# Swaps in an antibody Fv against a nuclear transport factor 2 family protein

## The starting design

The starting design was an antibody Fv: VH: QVQLVQSGAEVKKPGASVKVSCKAFGYTSTNSIIHWVRQAPGQGLEWVGWINPFGDLINYAQKFQGRVTMTRDTSISTAYMELSRLRSDDTAVYYCARDLGIFMFFNIWGQGTMVTVSS VL: DIQMTQSPSSVSASVGDRVTIACRASESVDDDLNWYQQRPGKAPQLLIYAADKLASGVPSRFSGSGSGTDFTLTINSLQPEDFATYYCQQDYIAPFTFGGGTKLEIK

Its target was a nuclear transport factor 2 family protein from Gammaproteobacteria: MDESHCRHLIEHYLQAYNRFDIDAMLAVLAHNVRFENHSGGQLTMVTEGIDAFGELARQSAPLFREREQRLLELIFKDGVVLASIGWRGVFAQDIPDGPGAGTELALQGHSEFAFEDGRIVRIVDRS

A model of the two together, with the target as the first chain:
Amino acid sequence: MDESHCRHLIEHYLQAYNRFDIDAMLAVLAHNVRFENHSGGQLTMVTEGIDAFGELARQSAPLFREREQRLLELIFKDGVVLASIGWRGVFAQDIPDGPGAGTELALQGHSEFAFEDGRIVRIVDRS
Amino acid sequence: QVQLVQSGAEVKKPGASVKVSCKAFGYTSTNSIIHWVRQAPGQGLEWVGWINPFGDLINYAQKFQGRVTMTRDTSISTAYMELSRLRSDDTAVYYCARDLGIFMFFNIWGQGTMVTVSS
Amino acid sequence: DIQMTQSPSSVSASVGDRVTIACRASESVDDDLNWYQQRPGKAPQLLIYAADKLASGVPSRFSGSGSGTDFTLTINSLQPEDFATYYCQQDYIAPFTFGGGTKLEIK
Repeated sequence: MDESHCRHLIEHYLQAYNRFDIDAMLAVLAHNVRFENHSGGQLTMVTEGIDAFGELARQSAPLFREREQRLLELIFKDGVVLASIGWRGVFAQDIPDGPGAGTELALQGHSEFAFEDGRIVRIVDRS
Repeated sequence: QVQLVQSGAEVKKPGASVKVSCKAFGYTSTNSIIHWVRQAPGQGLEWVGWINPFGDLINYAQKFQGRVTMTRDTSISTAYMELSRLRSDDTAVYYCARDLGIFMFFNIWGQGTMVTVSS
Repeated sequence: DIQMTQSPSSVSASVGDRVTIACRASESVDDDLNWYQQRPGKAPQLLIYAADKLASGVPSRFSGSGSGTDFTLTINSLQPEDFATYYCQQDYIAPFTFGGGTKLEIK
């Protein structure tokens, strides 16, 4: 699959994420998609398959009333795409002894995307 | 309102084990990594490890590897830390703490559980 | 492991003073640096996250700055309730290590 196609799938996925459109996020994923989250150099979450990914995505969304994964850079290498991501979120509700509702958080991170049969088959988020 | 409530103080003999519980209350409590941090009397904070929301991924600081076991019962929103082969220098307040999911800073702490190891 | 070194280990100051506490990481932690306040007999409380962002309800007299390896917590116009121990902590890579603490004594 060429670089233009990979970019299109990633941009579709990120745009859907940004508008809280879970069904649109799932539309570009393979049925056997694997998702990993790494924080602080540690694997903290794994899902296998599109149903488990969808459940995680639906559980994660309500914490924020605004969220954005802003694509900063793509590097294409050996059938894998490495994306530099600027993430931001605005909390939907007060967190006791933490950020208040309307507080914006931001982080920098990276996402790895792999592809199979014209769909995203692996997502690895690192922050 | 989110809060973490820990089990009560424990007095143990050297060589025994202790299991501290940390029960989470509130809307967002079931989807967080739970960290454990200890503080010996008059000393600083020492990270012990974490357990993920499902209880299937765990990380221990090397110092505690082989003596600590972290578990989680999601049906009652409770995390546990068990420390075995207790020594007098394990005397400390043990805290559970949670992060915000995508950040690893500890915004919510339990009240602490004093574990005293003495002969 | 990333070692976090705080200085000073203790400081005595008067109400109204400006106090600065330093935290140095043994290698870069970008802006993944948090500050906690611990009053005697209490659990730590998050004060600053992501180097310079105030947690909800934290007075504006508190500020954080720095990135990479060198970080600073500043209290402008010290108040009596600020008597506490302050800890920095990196959340860049596990193990998520704490600084040794800075005990702030009034007078």

All structures and outcomes here were computed, and none was confirmed by experiment. Binder residues carry H: or L: for the heavy or light chain, target residues have no prefix, and numbering runs sequentially along each chain.

The heavy chain lay against the target's Q42 to M45 strand. H:I33, H:W50, H:P53, H:F54 and H:L57 covered this stretch, while H:N52 hydrogen-bonded to the T44 backbone and H:N59 to Q42. CDR-H3 met a hydrophobic surface, with H:L100 against F91, I95 and P99, H:I102 against W87, and H:F103 against W87, L105 and L107. The light chain made backbone-to-backbone hydrogen bonds with target loops, from L:S56 to G98 and from L:A94 to G40.

## N to Y at position H:31 and L to G at position H:57

Predicted affinity was far lower for this mutant, so the starting design remained the current lead. H:N31 had only grazed Q59, whereas H:L57 had rested across L43, T44 and M45. The mutant could not be placed reliably. Glycine may have removed useful hydrophobic cover, but the bulkier tyrosine could also have been responsible.

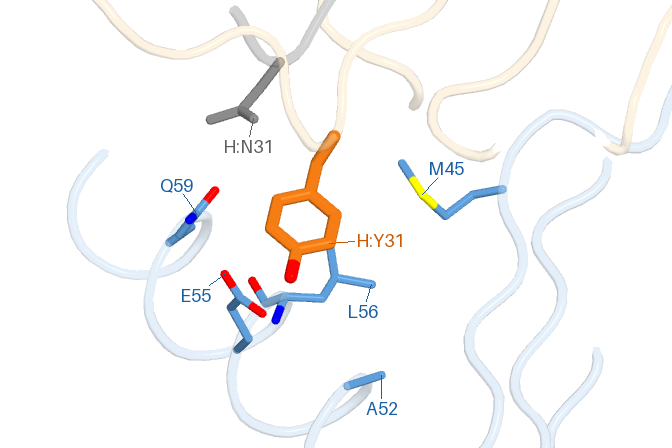
N to Y at position H:31 is shown with the old side chain gray, the new one orange, and target residues including E55, L56 and Q59 blue. Only one of the repeated predictions is pictured each time, with dashes for its possible hydrogen bonds; the text counts only contacts that most of the models share.

## A to V at position L:94

Valine left predicted affinity essentially unchanged and was not kept. It touched Q42 as alanine had, but the backbone hydrogen bond to G40 was gone, at no evident net cost.

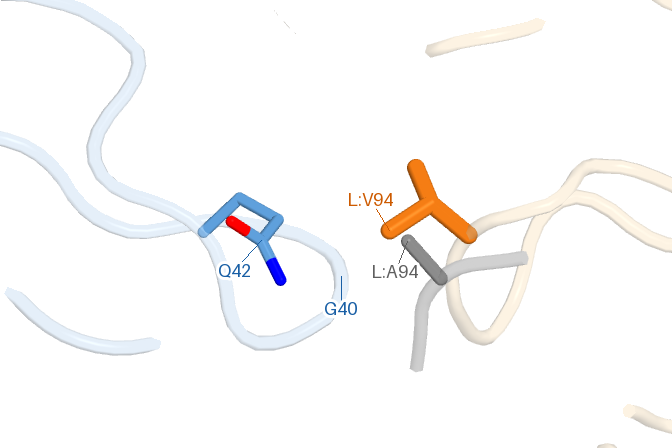
A to V at position L:94 is shown beside target G40 and Q42.

## N to I at position H:52 and A to F at position L:94

Together these swaps gave much lower predicted affinity, and the pair was dropped. The original residues had hydrogen-bonded to the backbones of T44 and G40. With no trustworthy model of the new complex, this mutant could not show which swap did the damage.

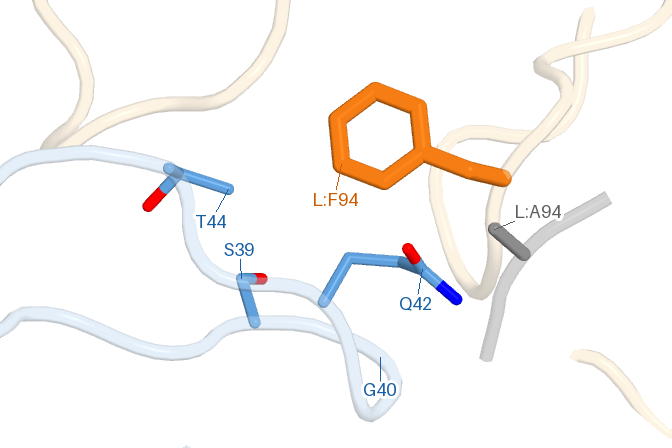
A to F at position L:94 is shown with target S39, G40, Q42 and T44.

## N to I at position H:52

Alone, this swap was enough to make predicted affinity far lower, and it was discarded. No dependable binding geometry emerged. Isoleucine is close to asparagine in size but lacks its amide, so losing the hydrogen bond to the T44 backbone was a likely cause.

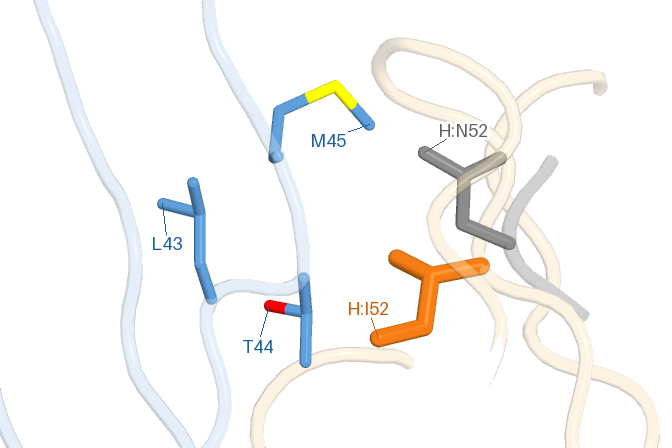
N to I at position H:52 is overlaid on the earlier pose beside target L43, T44 and M45.

## N to I at position H:52 and I to F at position H:102

Predicted affinity was again far lower than the current lead's, and neither swap was kept. H:I102 had leaned on W87, but the mutant's contacts were uncertain. Phenylalanine did not make up for the H:52 swap, and its own effect stayed unknown.

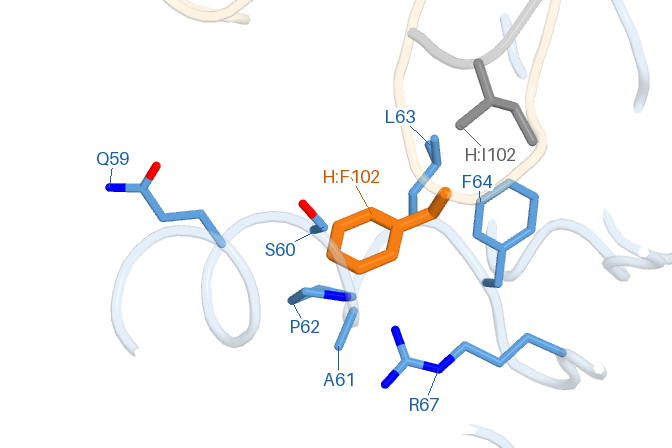
I to F at position H:102 is overlaid on the earlier pose near target S60, L63 and F64.

## I to S at position L:93

Serine made little difference to predicted affinity, and the current lead stood. Isoleucine had sat against G40, which serine only brushed. The Fv shifted, gaining backbone hydrogen bonds from H:G101 to N37 and from H:I102 to S39 and S127. Packing was lost between H:N59 and Q42, H:L100 and I95, and L:Y49 and P99. These changes may have cancelled out.

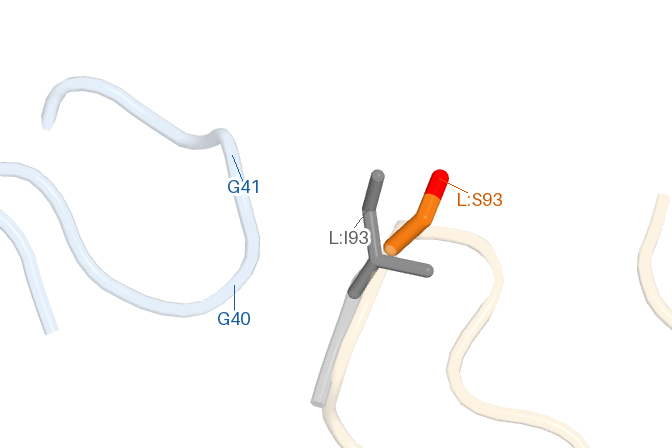
I to S at position L:93 is shown next to target G40 and G41.

## A to G at position L:55 and D to E at position L:91

This mutant roughly matched the current lead in predicted affinity and was set aside. Glycine lost alanine's faint contact with G98, while glutamate skimmed G40 as aspartate had. Elsewhere H:I102 reached F64, but H:L100 left I95 and L:I93 left G40. Both swapped positions were peripheral, which probably explained the tolerance.

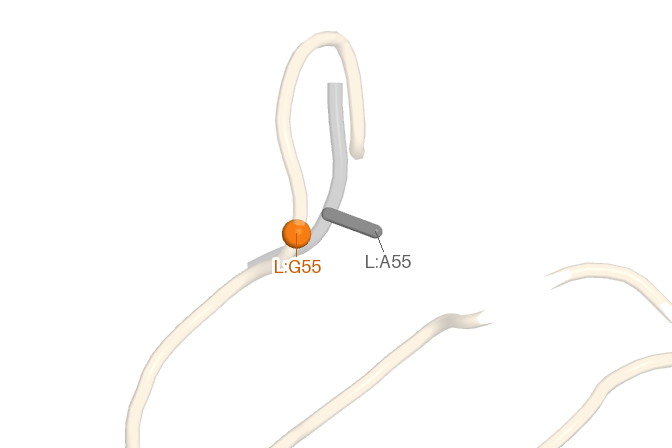
A to G at position L:55 is shown with no target residue near enough to draw.

## W to Y at position H:50

With tyrosine here, predicted affinity was much lower, so tryptophan stayed. Its broad indole ring had covered Q42 and T44, whereas the mutant had no credible placement. Simply keeping an aromatic ring appeared insufficient.

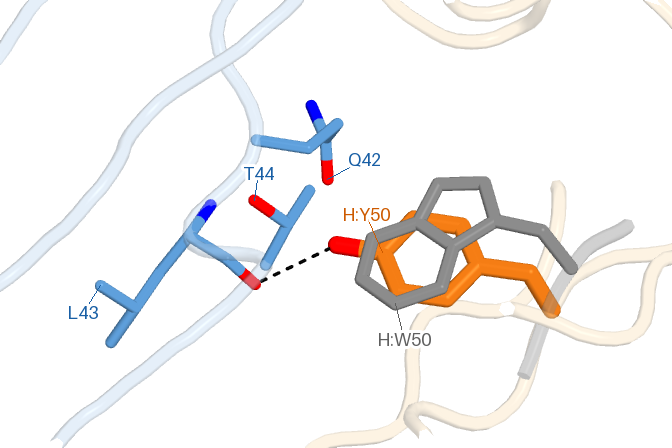
W to Y at position H:50 is shown with target Q42, L43 and T44.

## N to Q at position H:31

Predicted affinity held about steady, and the swap was not adopted. Both amides made only glancing contact with Q59 on the target's helix, so the extra length seemed to offer nothing.

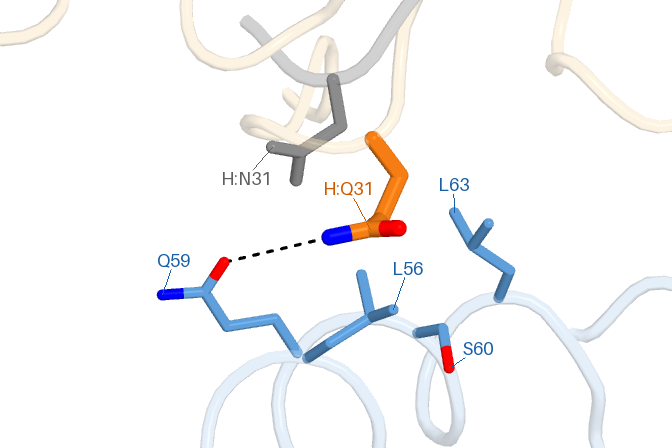
N to Q at position H:31 is shown near target L56, Q59, S60 and L63.

## N to F at position H:31 and N to I at position H:52

The pair had far lower predicted affinity and was rejected. The modelled complex was too uncertain to show what replaced the contacts with Q59 and the T44 backbone. Since isoleucine at H:52 had already caused a large loss alone, little could be learned about phenylalanine at H:31.

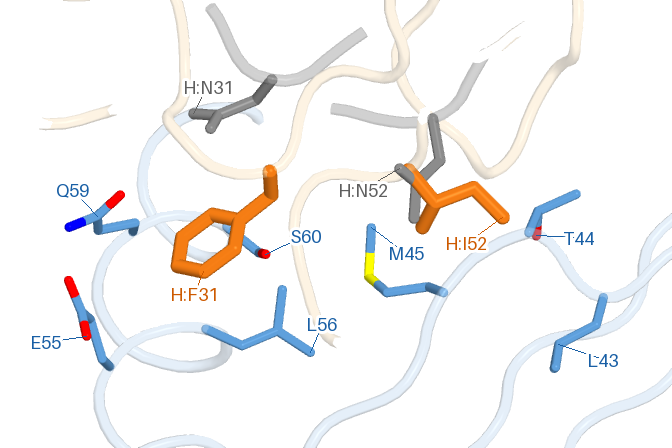
N to F at position H:31 and N to I at position H:52 are shown with target residues including T44, M45, L56 and Q59.

## W to N at position H:50 and F to Y at position H:103

Predicted affinity came out about level, leaving the current lead in place. H:N50 lost tryptophan's contact with T44 and scarcely reached Q42, while H:Y103 kept W87 and L107 but not L105. The Fv moved: L:S56 traded its hydrogen bond to G98 for contact with T103, H:L100 left I95, and L:Y49 left P99.

Given the earlier tyrosine result, H:50 followed no simple rule of size. The shift or the second swap may have compensated, but the contacts did not settle this.

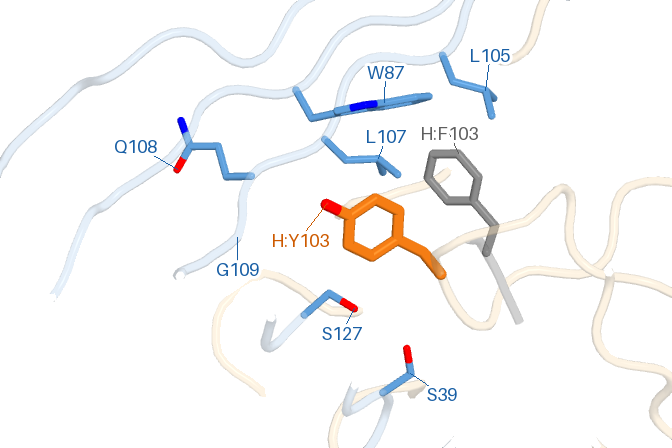
F to Y at position H:103 is shown among target residues including W87, L105 and L107.

## N to H at position H:52 and Y to L at position L:92

These swaps sent predicted affinity far lower and were not retained. No reliable arrangement was found. L:Y92 had only skirted G40 and G41, so suspicion fell on H:52, though neither swap was isolated. Histidine can form hydrogen bonds, but its ring may not have met the T44 backbone as asparagine did.

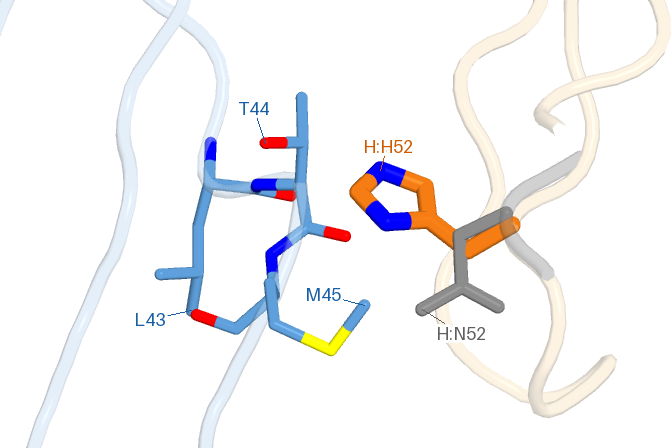
N to H at position H:52 is overlaid on the earlier pose with target L43, T44 and M45.

## L to I at position H:57

There was no appreciable change in predicted affinity, and leucine stayed. Isoleucine gave up T44 but still touched L43 and M45, suggesting that covering these hydrophobic side chains was sufficient.

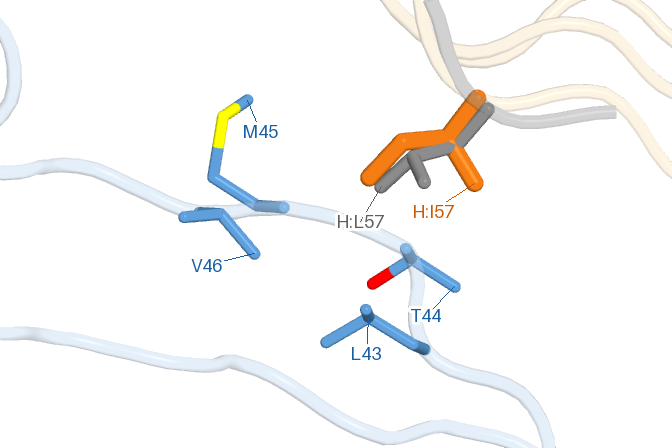
L to I at position H:57 is shown along target L43 to V46.

## A to F at position L:94

Predicted affinity was far higher, and this mutant became the current lead. Phenylalanine preserved alanine's backbone hydrogen bond to G40 and extended its packing from Q42 to S39 and G40. Glycine leaves the backbone exposed, which can suit a flat ring. The new fit apparently outweighed the contacts lost between H:W50 and Q42, H:M104 and S39, and L:F96 and G40.

Valine had neither reached as far nor kept the hydrogen bond. The earlier pairing with isoleucine at H:52 had masked phenylalanine's benefit.

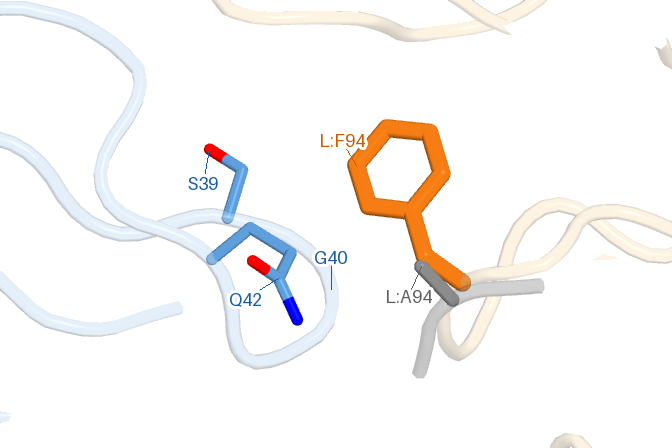
A to F at position L:94 is shown against target S39, G40 and Q42.

## G to L at position H:101

Relative to the new lead, predicted affinity was much lower, so glycine stayed. Neither residue made steady contact with the target, yet the Fv shifted. Packing was lost between H:N59 and Q42, H:L100 and I95, and H:F103 and F91, while H:Y27 met Q93, H:I108 met I95 and L:Y49 met L107. The effect was probably indirect, with CDR-H3 needing glycine's small size or flexibility to position its neighbours.

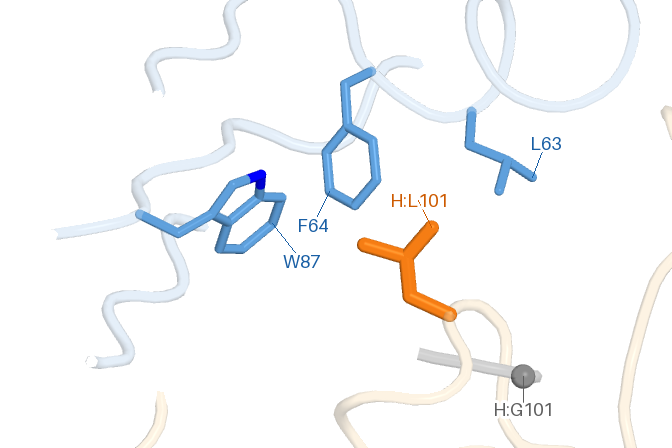
G to L at position H:101 is shown with target L63, F64 and W87.

## F to Y at position H:54 and K to Y at position L:53

This mutant had higher predicted affinity and took over as the current lead. H:Y54 rested on M45 as phenylalanine had. L:Y53 kept lysine's contact with L105, added T103, and hydrogen-bonded to the E104 backbone. A ring with a hydroxyl can suit a strand offering both nonpolar surface and polar backbone. The contacts thus pointed toward L:53, but neither swap was tested alone.

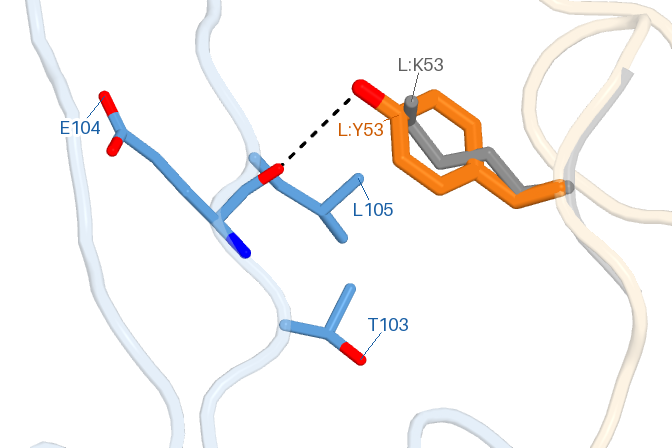
K to Y at position L:53 is shown beside target T103, E104 and L105.

## The final design

The best design carried A to F at position L:94, F to Y at position H:54 and K to Y at position L:53. Its interface was modelled with confidence, and its predicted affinity was far higher than at the start.

Its sequence was: VH: QVQLVQSGAEVKKPGASVKVSCKAFGYTSTNSIIHWVRQAPGQGLEWVGWINPYGDLINYAQKFQGRVTMTRDTSISTAYMELSRLRSDDTAVYYCARDLGIFMFFNIWGQGTMVTVSS VL: DIQMTQSPSSVSASVGDRVTIACRASESVDDDLNWYQQRPGKAPQLLIYAADYLASGVPSRFSGSGSGTDFTLTINSLQPEDFATYYCQQDYIFPFTFGGGTKLEIK

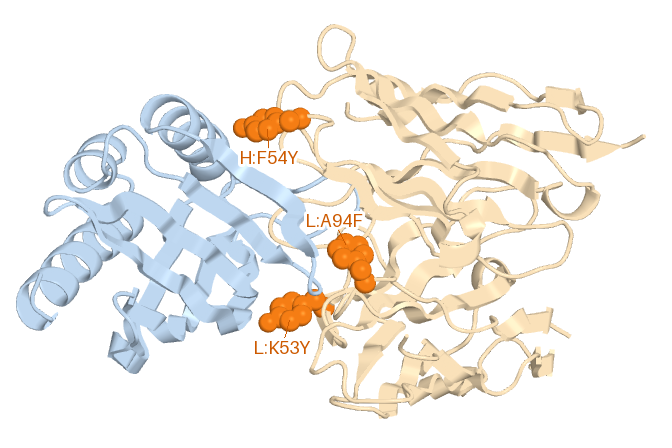
The final complex is shown with the target pale blue, the binder pale orange, and side chains that differ from the start as orange spheres.

## What this target wanted

Along the Q42 to M45 strand, the predictions favored asparagine at H:52 for its bond to the target backbone, with leucine or isoleucine at H:57 as hydrophobic cover. They favored phenylalanine at L:94 over S39, G40 and Q42, and, as a pair, tyrosines at H:54 and L:53. Hydrophobic H:L100, H:I102 and H:F103 covered the surface around W87, F91 and L107, although none was varied alone.

The predictions argued against replacing H:N52, putting leucine in place of H:G101, or treating tyrosine as a safe substitute for H:W50. Modest swaps at the rim, at H:31, L:55 and L:91, offered no predicted gain.